# Design review: a minibinder against a CheX-like domain protein

The binder covered a largely hydrophobic stretch of β-sheet, an exposed strand edge and the neighbouring loops, with charged residues around the rim. This surface belongs to a chemotaxis phosphatase CheX-like domain-containing protein from Gammaproteobacteria.

Target sequence: MSEQTIQVFIDGVVRYFHHTNDKEVRVGTPYLVENNNPAAYDITGIIGISGPYRGCVYFTAPRILLKHLLLSIGESDTSNEHIFDLVGEVANTISGNARSTFGHEFMISVPVMIEGAPNHIHLPAQLRSYVIPVYWKSYHAAVVICLEQ

Starting binder, 92 residues: SNKKLEKEILDIVEESGGNVEPTEKYLKKQKEQLEEIAKEKKDSDFGFVLAVKDKKGTKHVFVFDPKKSQAKTLIKIVDYLEEVVKEQKKKQ

In silico complex, binder last:
Amino acid sequence: MSEQTIQVFIDGVVRYFHHTNDKEVRVGTPYLVENNNPAAYDITGIIGISGPYRGCVYFTAPRILLKHLLLSIGESDTSNEHIFDLVGEVANTISGNARSTFGHEFMISVPVMIEGAPNHIHLPAQLRSYVIPVYWKSYHAAVVICLEQ
Amino acid sequence: SNKKLEKEILDIVEESGGNVEPTEKYLKKQKEQLEEIAKEKKDSDFGFVLAVKDKKGTKHVFVFDPKKSQAKTLIKIVDYLEEVVKEQKKKQ
């Protein structure tokens, strides 16, 4: 996966946080992991990808990060439902930014939200994942890209 | 292939004795998209993901190619998972 392709996903997550009027977001150096030991925090929002790329992209974050993010955007209700919806919204923004860059053939799914890790990602081919560390205030999150071209 | 992924889902459900936890809320939305594709109204516009938690708590994520010939098969998988959940509720 090219550095330019990874940057598109970095830009997507940064764009999401900039929409929340928060400029404290930082992105770490991307690294590779095997799919049988995926990066995960408490809540994960997953988007399926097809077209010129195939696989998935997910955003994963601690529950406490998501509660504070809800509060920062003016949402006082930090229930599980709102936390799960927020994780999906972040995943949608990242994927939508990628679609606007890669074009209409870049197809995305409705987000699927789960608690914890996608322990096994079942794909037509074996892939490795790129992990993009995300730092917001004192919290750690990640964007994970599991794509083939 | 999608056929391989389909078989893996069936195997997980069987190995779990039907005690699995799919993400029901998102199954409905995804099924609506698959139905649009099956009607050939949106045959190129989305990916498809299923998440299923097995009886051991292991979370499986299946990423499918949503080509037209596979939309009907994916709808059957969703219907199957919905029926599995329905049968679990009868045991309670």

All structures and binding effects were predicted by computation, and none was measured. Each round applied its substitutions to the running best, initially the starting binder.

## Round 1: V49->I + T58->E

V49, in the binder's first strand, rested on target V112, and T58, in its second, on target N119. The pair was predicted to be tolerated, and the running best stayed unchanged. Isoleucine also reached target I46, I47 and G48, and glutamate hydrogen-bonded to target H120, but the extra contacts brought no net benefit.

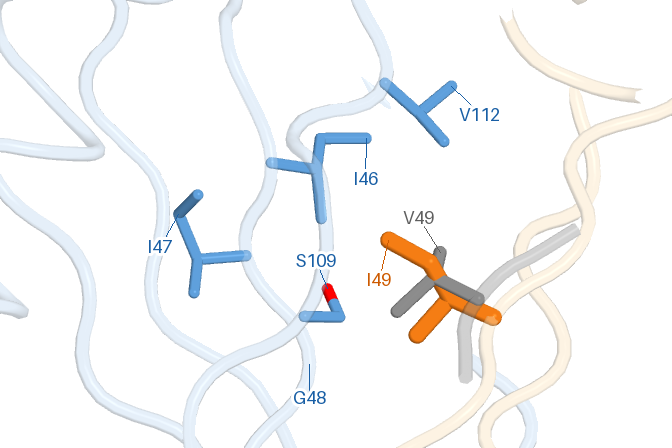
V49->I, with the old side chain gray, the new one orange, and target I46, I47, G48, S109 and V112 blue. Each close-up shows one of several predicted models, with close polar atoms joined by dashes; the text follows the consensus of the predictions, so the two can differ.

## Round 2: S44->L

The binder's loop residue S44 had no consistent partner on the target. Predicted binding was about the same, and the substitution was not kept. Leucine only grazed target M107, probably burying too little surface to matter.

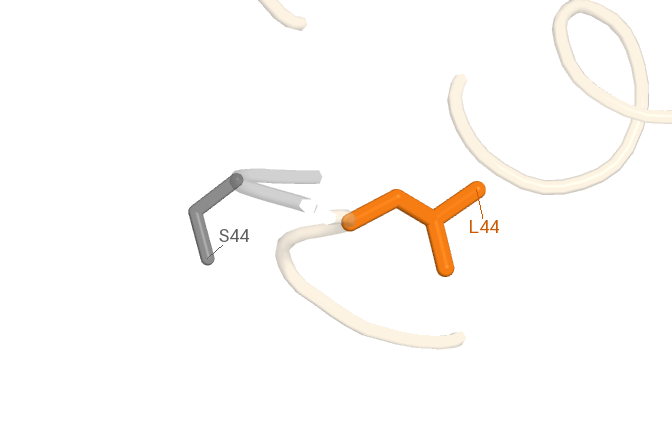
S44->L, with the old binder laid onto the new pose and no target residue near enough to draw.

## Round 3: V49->D

Binder V49 sat against target V112. Aspartate was predicted to be severely damaging and was dropped. No reliable bound arrangement emerged, plausibly because burying a carboxylate against hydrophobic surface strips away its water without compensation.

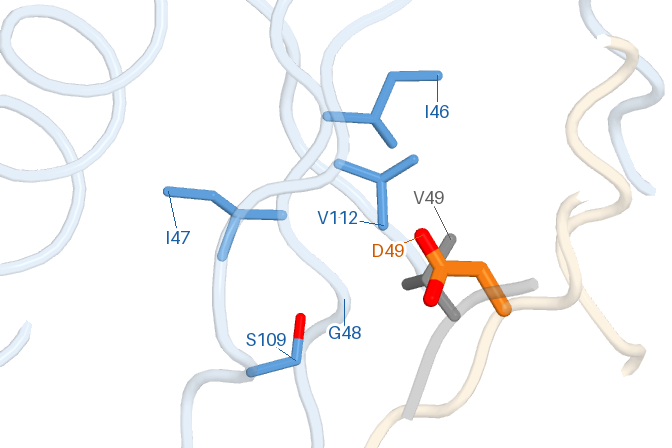
V49->D beside target I46, I47, G48 and V112.

## Round 4: F62->Q

F62, in the binder's second strand, lay against target H122. The substitution was predicted to be tolerated but was not adopted. Glutamine still touched H122 while contacts elsewhere shifted, suggesting that an aromatic ring was not essential here.

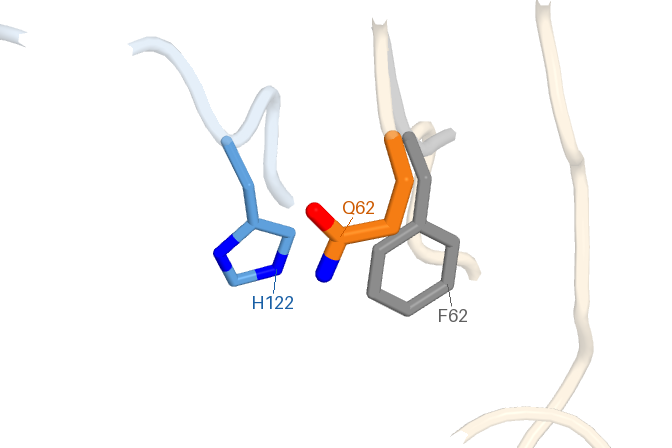
F62->Q beside target H122.

## Round 5: Y26->F + G47->Q

Y26, in the binder's second helix, contacted target V112 and M113, while loop residue G47 skimmed target G48, S50, M107 and S109. Predicted affinity was essentially unchanged, so the running best stood. Phenylalanine retained only M113, whereas glutamine met target G48 and I49 and hydrogen-bonded to the latter's backbone. Gains and losses may have cancelled.

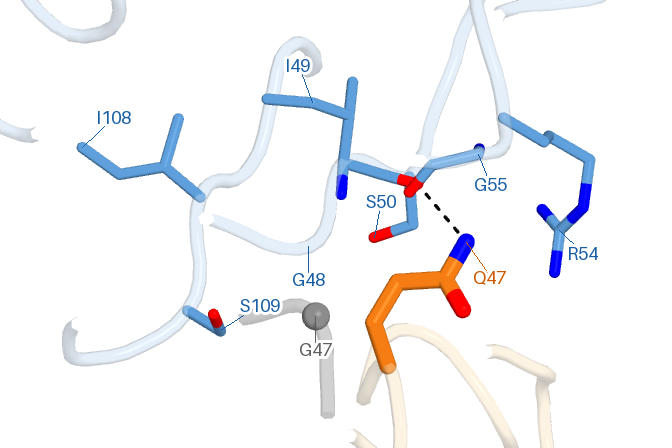
G47->Q near target G48, I49, S50 and S109.

## Round 6: D45->E + F62->Y

The binder's loop residue D45 brushed target M107, and F62 leaned on target H122. Predicted binding was stronger, and the pair entered the running best. Glutamate made only glancing contact with target S50 and M107, and tyrosine stayed on H122. Elsewhere, binder E21 reached target I114 and binder Q33 bonded to the target I108 backbone. Both contacts had also appeared in round 4 without benefit, so they did not readily explain the gain.

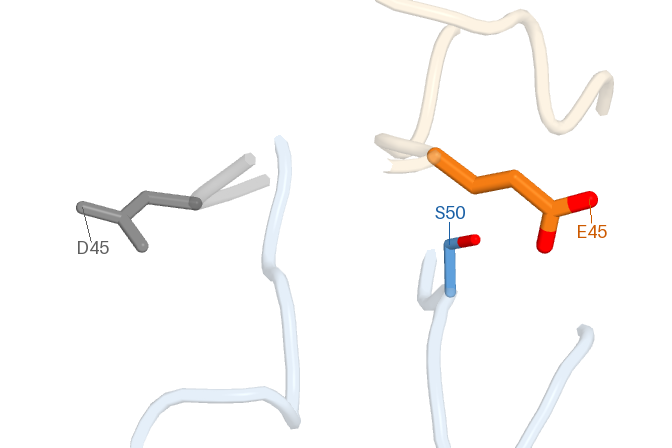
D45->E near target S50, with the old binder laid onto the new pose.

## Round 7: Y26->Q + T58->E

Binder Y26 now covered target V110, P111 and V112, and T58 touched target N119. The pair gave a predicted gain and was carried forward. Glutamine lay on target V112 and M113 and hydrogen-bonded to the M113 backbone, while glutamate again bonded to target H120. Since T58->E had accompanied no gain in round 1, glutamine's backbone bond was a plausible contributor, although neither substitution was tested alone.

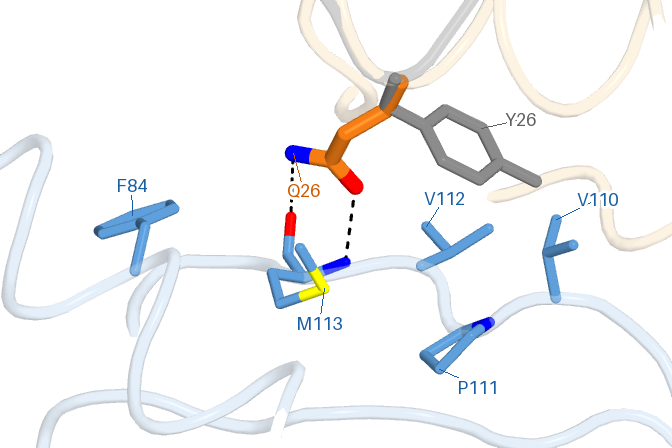
Y26->Q among target F84, V110, P111, V112 and M113.

## Round 8: Q26->L + V49->H

Binder Q26 bonded to the target M113 backbone, and both it and V49 touched target V112. The variant was far inferior by the score and was discarded. It could not be placed on the target with confidence. Leucine's side chain cannot form that hydrogen bond, and histidine may have been too bulky and polar for the valine's site.

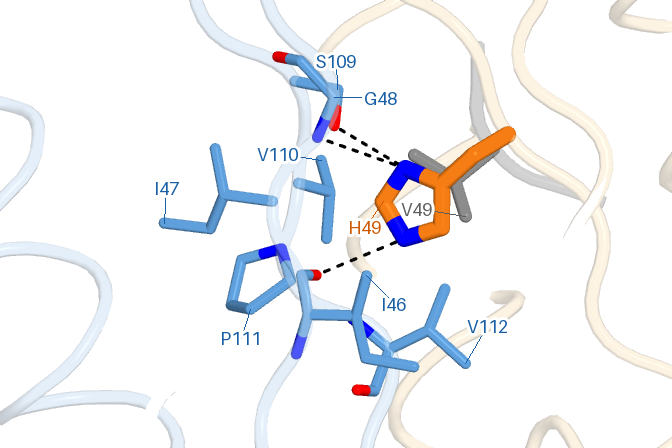
V49->H near target I46, I47, G48, V110 and V112.

## Round 9: G47->A

Binder G47 made only faint contact with target S50 and S109. Predicted affinity increased, and alanine joined the running best. It settled on target G48 and I49, and binder V63 recovered a contact with target C56 and a backbone bond to target H122, both lost in round 7. The methyl group probably filled a small gap and may have steadied the loop.

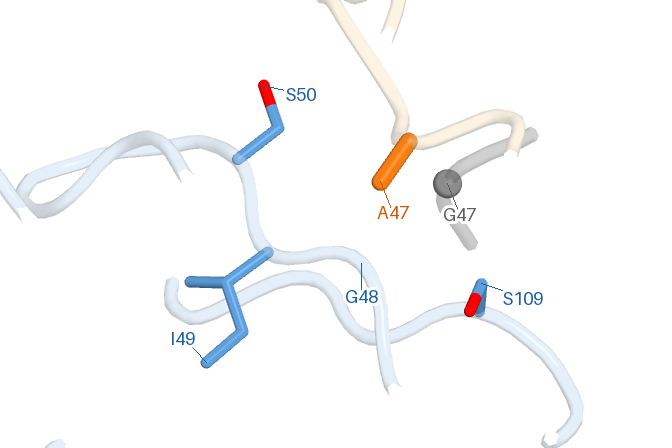
G47->A beside target G48, I49, S50 and S109.

## Round 10: E21->L

E21, in a binder loop, rested against target I114. Leucine was predicted to be advantageous and was kept. It touched the same residue, so the likely reason was better-matched chemistry: a nonpolar side chain covers isoleucine without the cost of partly burying a charge.

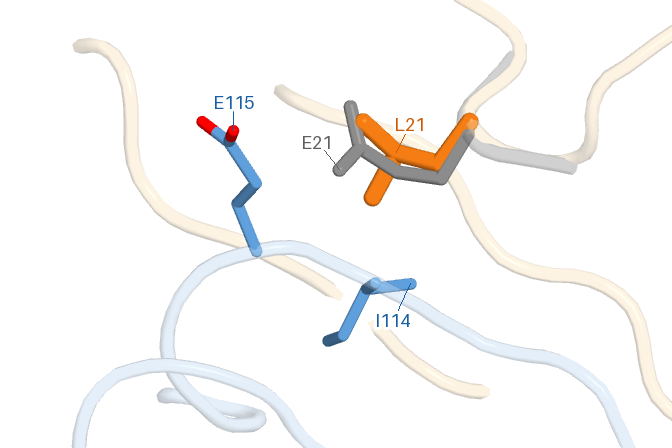
E21->L beside target I114 and E115.

## Round 11: Q33->L + H60->Q

Q33, in the binder's second helix, hydrogen-bonded to the backbone of target I108 and V110. H60, in its second strand, lay against target H120 and H122 and bonded to the latter. The result was a large predicted loss, and neither substitution was retained. Leucine touched only V110, while glutamine kept the H122 bond and H120 contact but no longer nestled against H122. Binder Q26 also lost its bond to target M113. Either substitution could have loosened the interface.

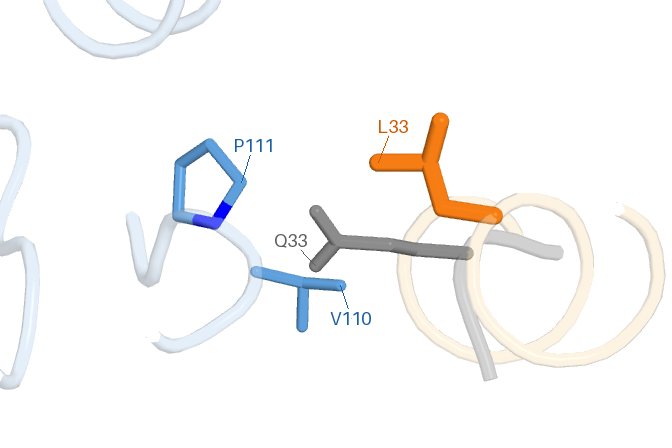
Q33->L near target V110 and P111, with the old binder laid onto the new pose.

## Round 12: K59->T + Y62->R

K59, in the binder's second strand, bonded to the target E115 backbone and paired with target N119 and H120, while Y62 touched target H122. Predicted binding was weaker, and the pair was set aside. Threonine kept the pairing and met target P118 but lost E115. Arginine stayed on H122, yet neighbouring binder V63 lost its backbone bond to that residue, suggesting a frayed strand end.

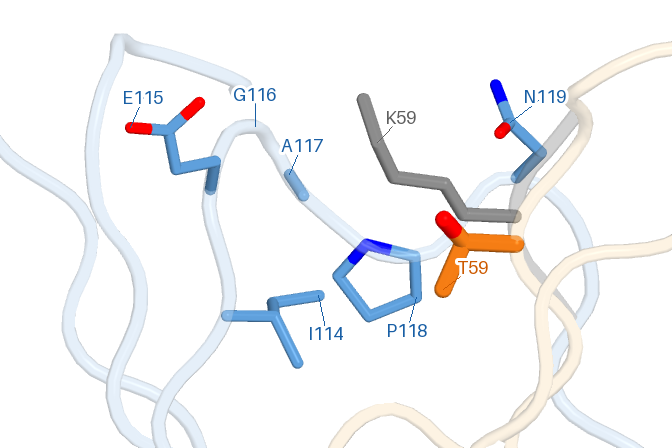
K59->T near target I114, E115, P118 and N119.

## Round 13: A51->V + V61->S

A51, in the binder's first strand, lightly touched target V112 and I114. V61, in its second, sat on target I46 and P118. Predicted affinity decreased sharply, leaving the running best in place. The new valine contacted V112, while serine kept the backbone pairing but traded I46 and P118 for target I121. A lost hydrophobic anchor was a likely cause, although crowding at position 51 could not be excluded.

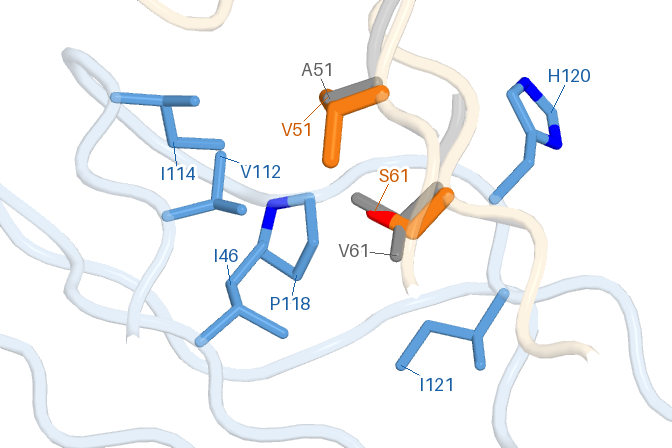
V61->S + A51->V among target I46, V112, I114, P118 and I121.

## Round 14: E58->I + Y62->P

Binder E58 touched target N119 and bonded to H120, and Y62 lay on target H122. The pair was predicted to be highly damaging and was rejected. No dependable complex was modelled. Proline lacks an amide hydrogen and constrains the backbone, so it probably distorted the pairing strand, while isoleucine could not replace glutamate's hydrogen bond.

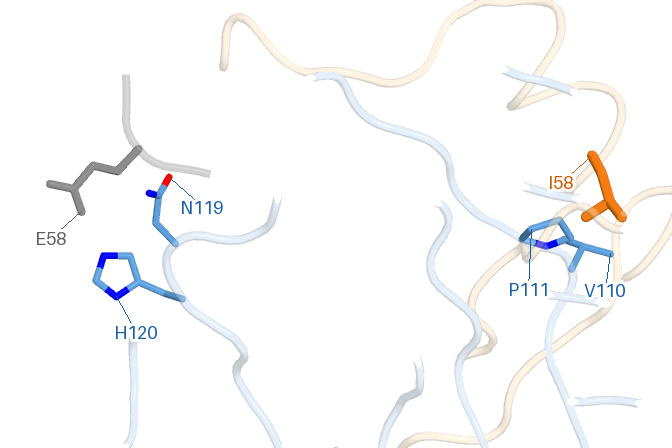
E58->I with target V110, P111, N119 and H120, the variant laid onto the earlier design's pose.

## Round 15: Q33->H + D65->I

Binder Q33 bonded to the backbone of target I108 and V110, and loop residue D65 formed a salt bridge with target R54. The variant was superior by the score and became the running best. Histidine rested on V110 and isoleucine on R54, without those polar bonds. Exposed polar interactions compete with water, so covering valine or arginine's aliphatic stem may have been worth more, though the two effects were not separated.

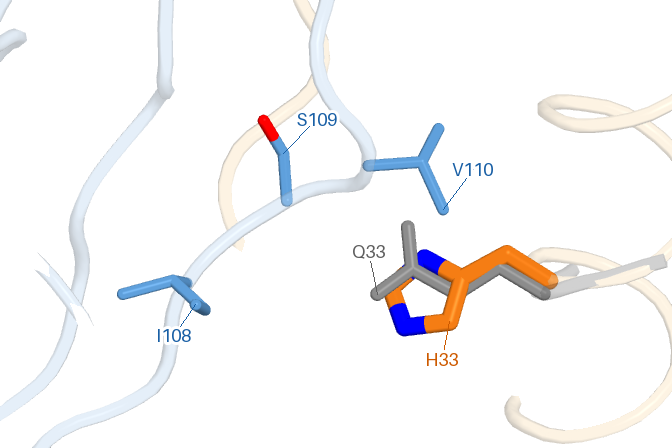
Q33->H beside target I108, S109 and V110.

## The resulting design

The best design overall carried E21->L + Y26->Q + Q33->H + D45->E + G47->A + T58->E + F62->Y + D65->I. Its predicted binding was far stronger than the starting binder's, and its interface was modelled with confidence.

Final sequence: SNKKLEKEILDIVEESGGNVLPTEKQLKKQKEHLEEIAKEKKDSEFAFVLAVKDKKGEKHVYVFIPKKSQAKTLIKIVDYLEEVVKEQKKKQ

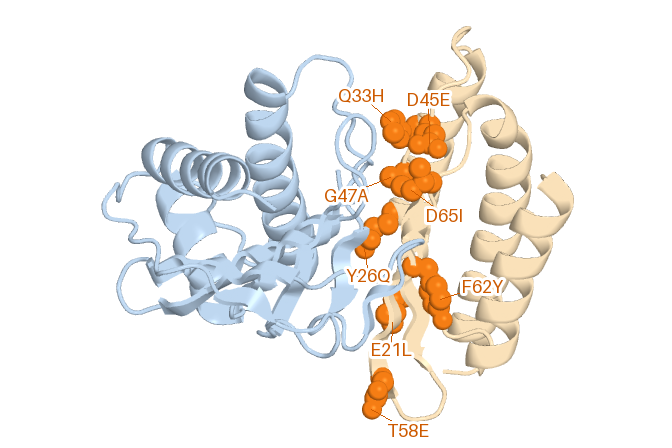
The whole final complex, with the target pale blue, the binder pale orange and side chains that differ from the start as orange spheres.

## What this target wants from a binder

The predictions favored a binder strand, positions 59 to 63, paired through its backbone with target N119, H120 and H122. Hydrophobic side chains supported it: valine or isoleucine at binder position 49 against target V112, and valine at 61 against target I46 and P118. The clearest individual gains were also nonpolar, with alanine at 47 on target G48 and I49, and leucine at 21 on target I114.

Other preferences rested on paired substitutions. These were glutamine at binder position 26 for the target M113 backbone, glutamate at 58 for target H120, histidine at 33 on target V110, isoleucine at 65 on target R54, and glutamate at 45 together with tyrosine at 62.

The predictions argued most directly against aspartate at binder position 49. Histidine at 49, glutamine at 60, serine at 61 and proline at 62 each belonged to a pair with a large predicted loss, and K59->T + Y62->R gave a smaller one. Added contacts alone did not ensure a gain, and the favored designs kept the strand paired and the target's hydrophobic surface covered by nonpolar side chains.